Mutations in a minibinder directed at the thioesterase YigI

The target is the medium/long-chain acyl-CoA thioesterase YigI.

Target sequence: MSEDYYRELKSFFEEQVRFNRLLGLVVEELAPGLARLRFPFQEAFMGDPLRRALHGGVVATLIDLAGGMAVFTRLTPGDACSTIDLRVDYYQPAQSLDLVAEARLARLGNRVAVSNIEVLQPGRSGLVAEGRGAYAVKNRVLQGADDEAK

Starting binder sequence: SPLTQREAERLARELARERGITSPEEAIQALILELLRRGYSKAEIREAFEDASDGVMFGVYYALKHVEEFQ

Predicted starting complex, target first:
């Protein structure tokens, strides 16, 4: 895909998706089969003030977005990408720091794509979490409502 | 009356069939040109797809930004 495509994909997901704006999503890098995303720290992410740990749901959300973005780098405009399954393994509590995820496309089939995702935090050693996402890659613009029921 | 996603998608399928288009990107391009010709604004077209999946929304967003390139 062209540099213009990745630039517009970054702009769309950062600026045009309301939930991503709420999360402060930053798309740091896109390349074929690769996406690196960041959530800048926000106080709203805190899950337990006593433990100073972020909500595990925030980590899972970043994993899902990063995995999908790695798939989008190999799609064309108008192709679908929706999550079928998401697995998250939490290795250590996420601290009050930015979250960074790097996703790599593991498989791109006719109907299903699979990504592997690693989550890190700046200045920390070791993974915070890792994940695996499976995504349906069906195009709905050319298909009718009857295909939606199948 | 307001453009709906269902009506827009039906038009896209009709255009794709009539012109032998098999690419989703080309189908969206054909749709965008026809909706603009019918007098819909870019904003109205985007609003019709506001509840679509991210992939479809991006496809419409991208096509609208690049419309001069495929006219």
């Amino acid at each position: 895909m062209s540099e213009d495509y990745y630039r517009e994909l970054k702009s769309f997901f950062e600026e045009q998706v309301r939930f991503n704006r709420l999360l402060g999503l930053v798309v740091e890098e896109l390349a074929p089969g690769l996406a690196r995303l960041r959530f800048p720290f926000q106080e709203a992410f805190m899950g337990d003030p006593l433990r100073r740990a972020l909500h595990g749901g925030v980590v899972a959300t970043l994993i899902d977005l990063a995995g999908g973005m790695a798939v989008f780098t190999r799609l064309t405009p108008g192709d679908a990408c929706s999550t079928i399954d998401l697995r998250v393994d939490y290795y250590q509590p996420a601290q009050s720091l930015d979250l960074v995820a790097e996703a790599r496309l593991a498989r791109l089939g006719n109907r299903v794509a699979v990504s592997n995702i690693e989550v890190l935090q700046p200045g920390r050693s070791g993974l915070v979490a890792e994940g695996r996402g499976a995504y349906a890659v069906k195009n709905r613009v050319l298909q009718g409502a009857d295909d939606e029921a199948k | 009356s307001p453009l709906t996603q269902r009506e827009a998608e039906r038009l896209a399928r009709e255009l794709a069939r009539e012109r032998g288009i098999t690419s989703p990107e080309e189908a969206i391009q054909a749709l965008i040109l026809e909706l603009l010709r019918r007098g819909y604004s870019k904003a109205e077209i985007r609003e019709a797809f506001e509840d679509a999946s991210d992939g479809v929304m991006f496809g419409v967003y991208y096509a609208l930004k690049h419309v001069e390139e495929f006219q």

All structures and binding outcomes described here are computed predictions, with no experimental measurement behind them.

The first trial mutates binder Ala12 to Met and Tyr61 to Asn. Ala12 has no steady contact, while Tyr61 rests against target Phe12 and Gln16. In this variant, the predicted interaction with the target is weakened. Met12 reaches target Val141, but Asn61 only grazes Phe12, probably being too short and polar to cover the ring. The starting design is kept.

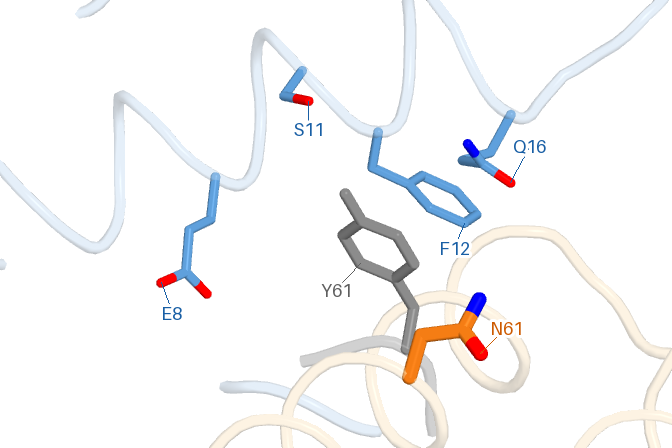
Binder Tyr61 (gray) to Asn (orange), with target Glu8, Ser11, Phe12 and Gln16 in blue. Only one of the repeated predictions is pictured each time, with dashes for its possible hydrogen bonds; only those that persist from model to model count as bonds in the text.

The second trial changes binder Pro24, which touches target Asn139, to Thr, and Met57, which lies on target Phe12, to Arg. The pair is predicted to favor binding. Thr24 meets target Gly78 and Val141 and hydrogen bonds to Asp79 and Asn139, something proline, lacking a donor, is poorly equipped to do. Arg57 still covers Phe12 and adds a hydrogen bond to the backbone of target Gln16, although binder Arg46 loses its bond to that residue. Either mutation may be responsible, and both are carried forward.

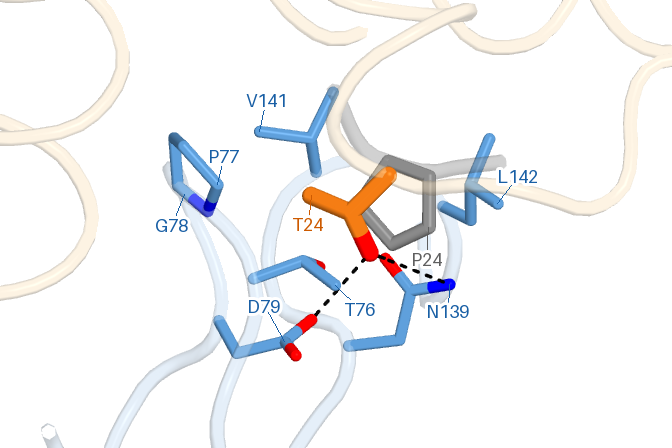
Binder Pro24 to Thr, with target Gly78, Asp79, Asn139 and Val141.

The third trial takes binder Arg6, which has no steady contact, to Thr, and Lys65, which forms a salt bridge with target Glu8, to His. Predicted affinity is essentially unchanged. His65 and its binder neighbor His66 both hydrogen bond to Glu8, perhaps compensating for the lost charge pair. Neither mutation is retained.

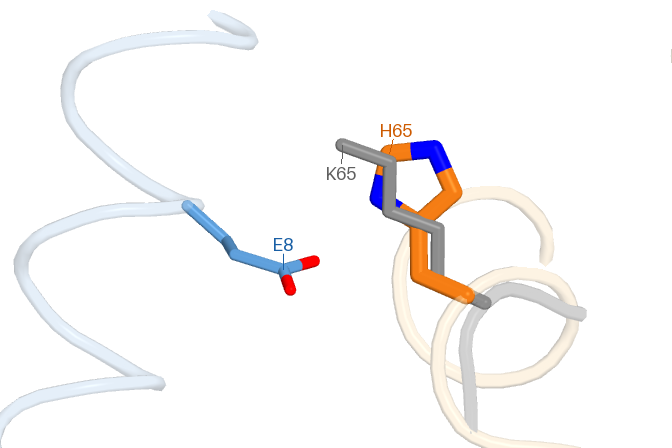
Binder Lys65 to His, with target Glu8.

The fourth trial mutates binder Asp54 to Asn and Phe58 to Leu. Asp54 lies against target Phe13 and Val17, and Phe58 sits among target Tyr5, Glu8, Leu9, Phe12 and Pro77. The variant is expected to fall short of the best design so far. Asn54 trades Val17 for Phe12, while Leu58 gains target Phe72 but loses Glu8 and Pro77. A flat aromatic ring may span this largely hydrophobic patch better than a branched chain.

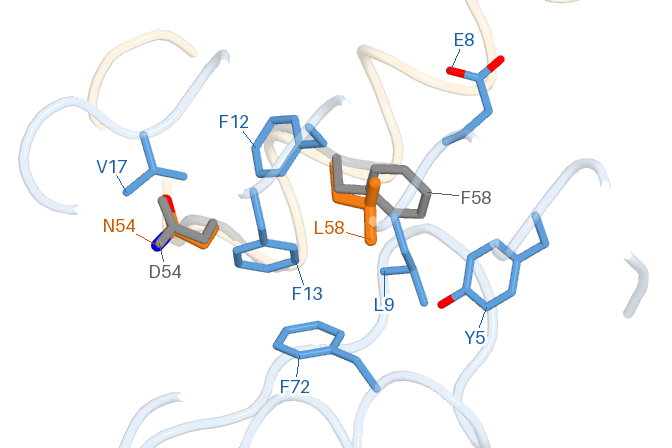
Binder Phe58 to Leu and Asp54 to Asn, with target Tyr5, Leu9, Phe12, Phe13 and Phe72.

The fifth trial changes binder Ser23 to Arg and Gly55 to Ser. Ser23 only brushes target Leu142, as Gly55 does target Phe72, Gly78 and Asp79. The modelled interaction is strengthened. Arg23 forms a salt bridge with Asp79 and leans on target Asn139, despite the nearby positive charge of target Arg140. Ser55 fits against target Phe72 and Ala80 and hydrogen bonds to the Cys81 backbone. Binder Thr24 gives up its earlier hydrogen bonds, but Thr22 now pairs backbone to backbone with target Val141. Both mutations plausibly turn loose contacts into close ones, and both are kept.

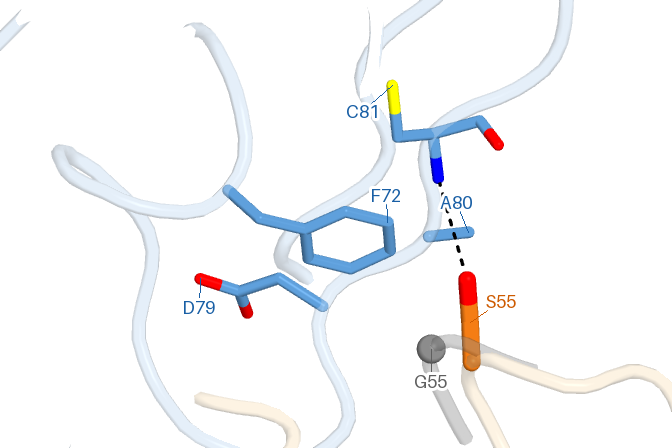
Binder Gly55 to Ser, with target Phe72, Asp79, Ala80 and Cys81.

The sixth trial replaces binder Glu25, which touches target Pro77, with Asp, and Phe58, in its hydrophobic patch, with Asn. Together they are predicted to disfavor binding strongly. Asp25 holds Pro77 and adds target Thr76, whereas Asn58 retains only target Phe12. The vacated patch is the likelier cause, and the variant is dropped.

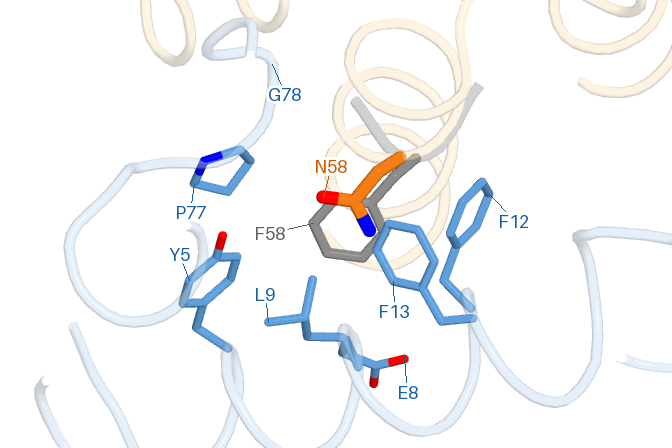
Binder Phe58 to Asn, with target Tyr5, Glu8, Leu9, Phe12 and Pro77.

The seventh trial combines binder Asp54 to Asn with Arg57 to Leu. Asp54 touches target Phe13 and Val17, and Arg57 engages target Phe12 and the Gln16 backbone. Computed affinity is reduced. Asn54 loses Phe13, and Leu57 covers Phe12 but has no side-chain donor for Gln16. Either loss could account for the result.

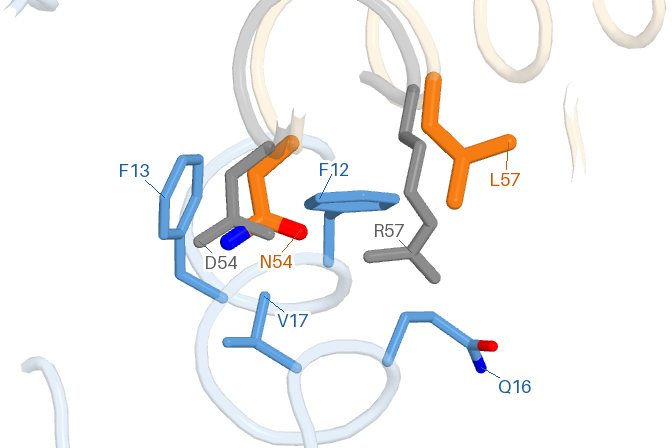
Binder Asp54 to Asn and Arg57 to Leu, with target Phe12, Phe13, Gln16 and Val17.

The eighth trial mutates binder Arg57, the partner of target Phe12 and Gln16, to Lys, and Tyr62, which lies against target Tyr5, Glu8 and Pro77, to Trp. The variant is expected to bind far less well than the best design so far. Trp62 keeps those neighbors and adds target Asp4, while Lys57 misses the Gln16 bond. Positive charge alone may not substitute for arginine, or the larger ring may fit poorly; the contacts do not explain so large a drop.

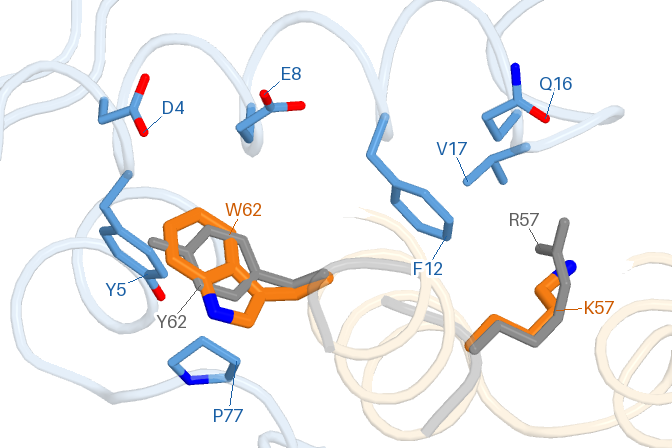
Binder Tyr62 to Trp and Arg57 to Lys, with target Asp4, Tyr5, Glu8, Phe12, Gln16 and Pro77.

The ninth trial pairs binder Arg57 to Gln with Phe58 to Asn. Both original residues touch target Phe12, with Arg57 also bonding to Gln16 and Phe58 filling the patch around Tyr5 and Leu9. The predicted interaction is greatly weakened. Each new side chain retains only Phe12, and a renewed bond from binder Arg46 to Gln16 does not make up the difference. Asn58 has now accompanied a large decline with different partner mutations, which suggests that this site needs hydrophobic bulk.

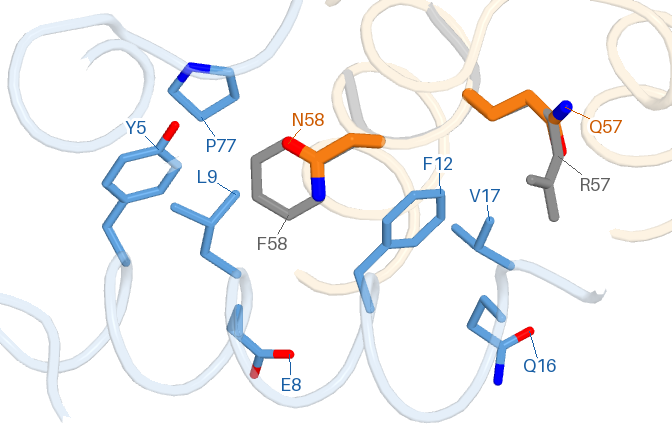
Binder Phe58 to Asn and Arg57 to Gln, with target Tyr5, Leu9, Phe12, Gln16 and Pro77.

The tenth trial changes binder Arg57 to Glu and Tyr61 to Phe. Both rest on target Phe12, and Arg57 also bonds to the Gln16 backbone. These mutations disfavor binding in the model. Phe61 touches Phe12 and Gln16, but Glu57 loses the backbone bond. A carboxylate cannot donate to a carbonyl, making Glu57 the more plausible cause.

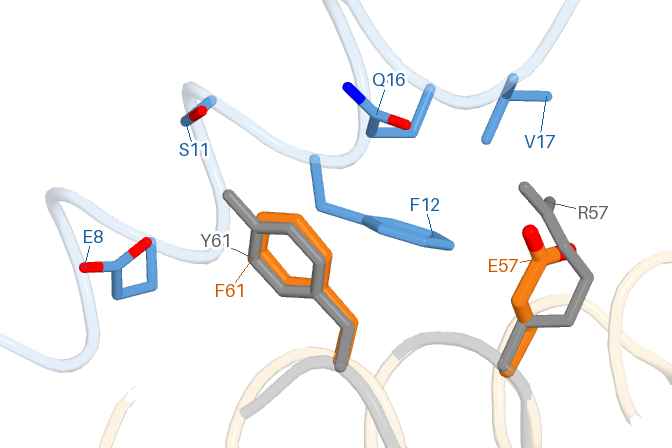
Binder Tyr61 to Phe and Arg57 to Glu, with target Phe12 and Gln16.

The eleventh trial mutates binder Tyr61, on target Phe12, to Leu, and Lys65, paired with target Glu8, to Arg. Predicted affinity is improved. Leu61 preserves the Phe12 contact and Arg65 the salt bridge, while binder His66 gains contacts with target Asp4 and Glu8, and binder Glu25 with target Thr76. Leucine may supply enough nonpolar cover, and a guanidinium group suits a carboxylate, but their contributions cannot be separated. Both are carried forward.

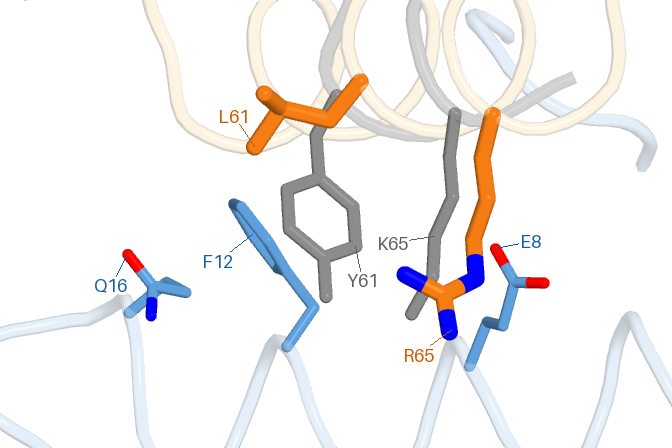
Binder Tyr61 to Leu and Lys65 to Arg, with target Glu8, Phe12 and Gln16.

The twelfth trial takes binder Glu9, which has no steady contact, to Arg, and Glu25, which lies on target Thr76 and Pro77, to Leu. The variant is expected to fall below the best design so far. Arg9 finds no partner, Leu25 keeps only Pro77, and binder Arg23 and Thr24 lose contacts with target Asn139. Leucine may seat this end of the second helix less well against the target loops.

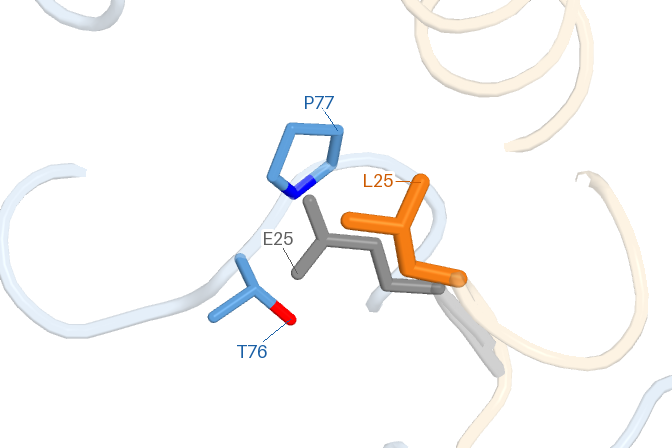
Binder Glu25 to Leu, with target Thr76 and Pro77.

The thirteenth trial changes binder Thr24 to Ala and Ser53 to Gly. In the best design so far, Thr24 touches target Gly78 and hydrogen bonds to the Asn139 backbone, while Ser53 grazes target Lys150. The modelled interaction is weakened. Ala24 retains only Gly78, and Gly53 has no steady contact. The missing threonine hydroxyl may matter, as may a more flexible binder loop.

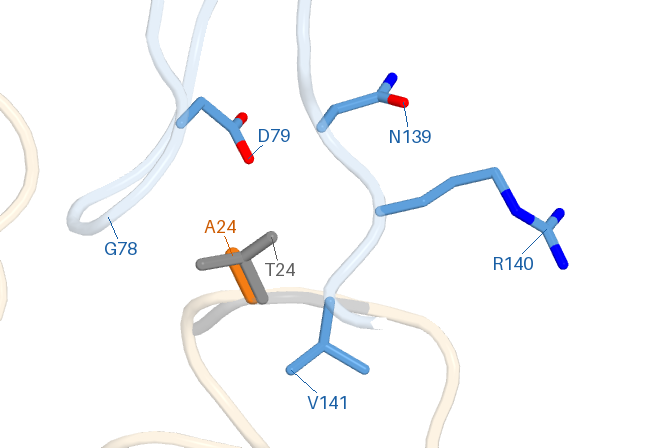
Binder Thr24 to Ala, with target Gly78, Asp79 and Asn139.

The fourteenth trial mutates binder Glu9 and Val56 to Ala; neither has a steady target contact in this design. The predicted influence on binding is neutral. The alanines also make no steady contact, so these side chains seem to contribute little. The mutations are not adopted.

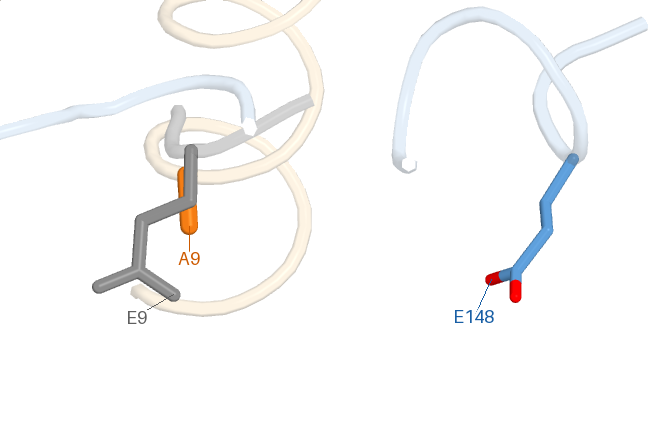
Binder Glu9 to Ala, with target Glu148.

The fifteenth trial combines binder Ser53 to Gly with Arg57 to Phe. Ser53 brushes target Lys150, and Arg57 engages target Phe12 and Gln16. Computed affinity is reduced. Gly53 loses its slight contact, and Phe57 lies on Phe12 without bonding to Gln16. An aromatic contact apparently does not replace that bond, although Gly53 could also be costly.

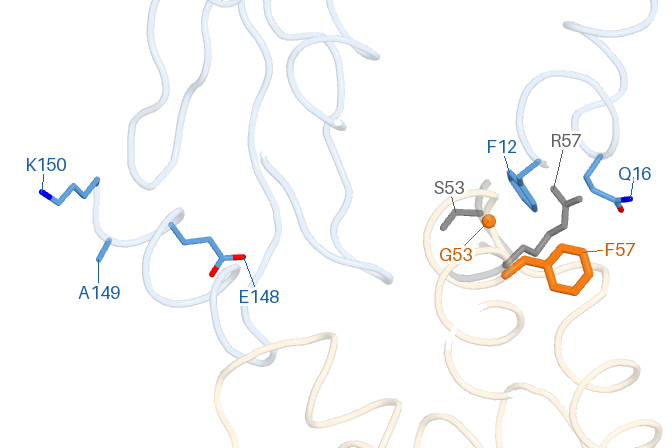
Binder Arg57 to Phe and Ser53 to Gly, with target Phe12, Gln16 and Lys150.

The sixteenth trial changes binder Ser55, against target Ala80, to Tyr, and Gly59, which grazes target Pro77 and Gly78, to His. The variant is expected to fall far short of the best design so far. Tyr55 reaches target Phe13, Phe72 and Cys81, and His59 hydrogen bonds to the backbone of target Gly78 and Asp79. However, the binder shifts, breaking the Arg23 salt bridge to target Asp79 and the Thr22 pairing with target Val141. The added bulk probably pushes it out of position.

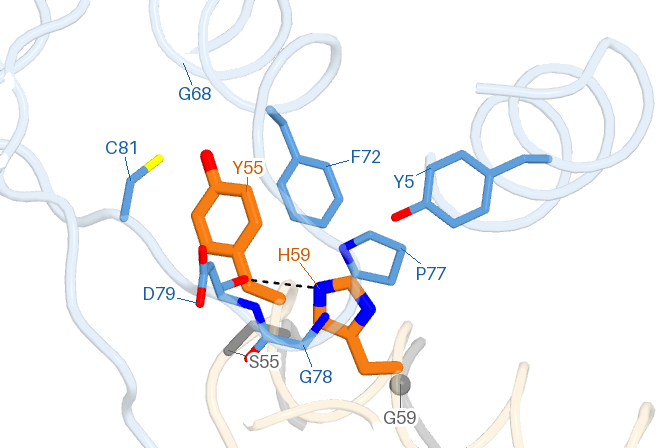
Binder Ser55 to Tyr and Gly59 to His, with target Phe72, Pro77, Gly78, Asp79 and Cys81.

The seventeenth trial returns binder Ser55, beside target Ala80, to Gly, and changes Arg57, the partner of target Phe12 and Gln16, to Phe. The predicted interaction is weakened. Gly55 only skims Ala80 and its surroundings, and Phe57 again lacks the Gln16 bond. Since Phe57 also accompanied the previous decline at that position, the cost of removing serine remains uncertain.

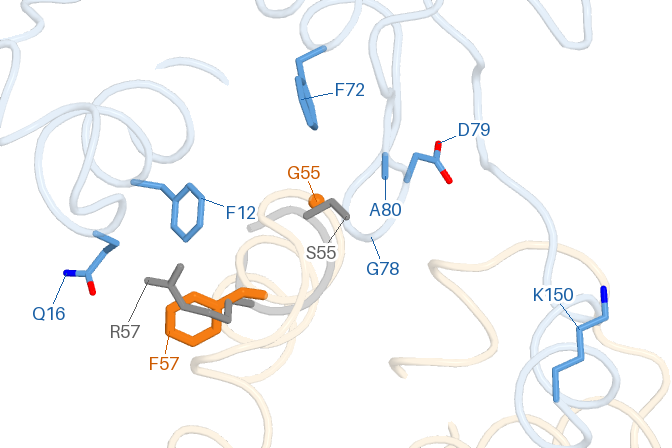
Binder Ser55 to Gly and Arg57 to Phe, with target Phe12, Gln16, Phe72 and Ala80.

The eighteenth trial mutates binder Asp54, which touches target Val17, to Ile, and Arg65, paired with target Glu8, to Phe. The combination is predicted to disfavor binding strongly. Ile54 adds target Phe12 and Phe13, but Phe65 merely rests against Glu8. Unlike lysine, arginine or histidine, it offers the carboxylate neither a charge nor a hydrogen bond. Losing Asp54 may also contribute, as both Asn54 variants declined too.

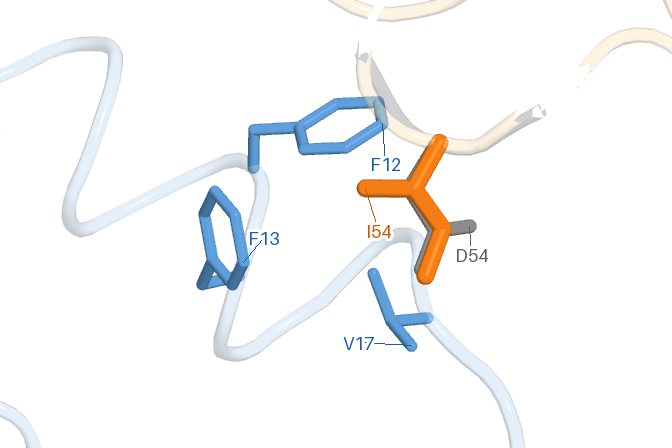
Binder Asp54 to Ile, with target Phe12, Phe13 and Val17.

The best design overall comes from the eleventh trial and carries Arg23, Thr24, Ser55, Arg57, Leu61 and Arg65. It is predicted to bind far better than the starting design, with a confidently modelled interface.

Final binder sequence: SPLTQREAERLARELARERGITRTEEAIQALILELLRRGYSKAEIREAFEDASDSVRFGVLYALRHVEEFQ

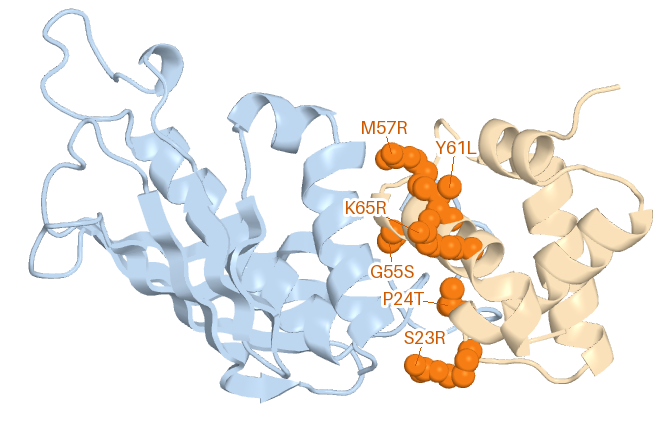
The final complex, with the target pale blue, the binder pale orange and side chains that differ from the start as orange spheres.

Although the mutations were all tested in pairs, the predictions favor a consistent arrangement. The binder's fourth helix covers the target's Tyr5, Leu9, Phe12 and Pro77, with phenylalanine at position 58, tyrosine at 62 and a nonpolar leucine at 61. Arginine at binder position 57 both covers target Phe12 and bonds to the Gln16 backbone, while position 65 suits a positive or hydrogen-bonding partner for target Glu8. Against the target loops, the predictions favor binder Arg23 opposite Asp79, Thr24 beside Asn139 and Glu25 on Thr76 and Pro77. They also favor keeping Asp54 and small residues at binder positions 55 and 59. They disfavor short polar side chains at 58 or 61, any tested replacement of Arg57, phenylalanine at 65, and bulk at 55 and 59 that adds local contacts but displaces the rest of the interface.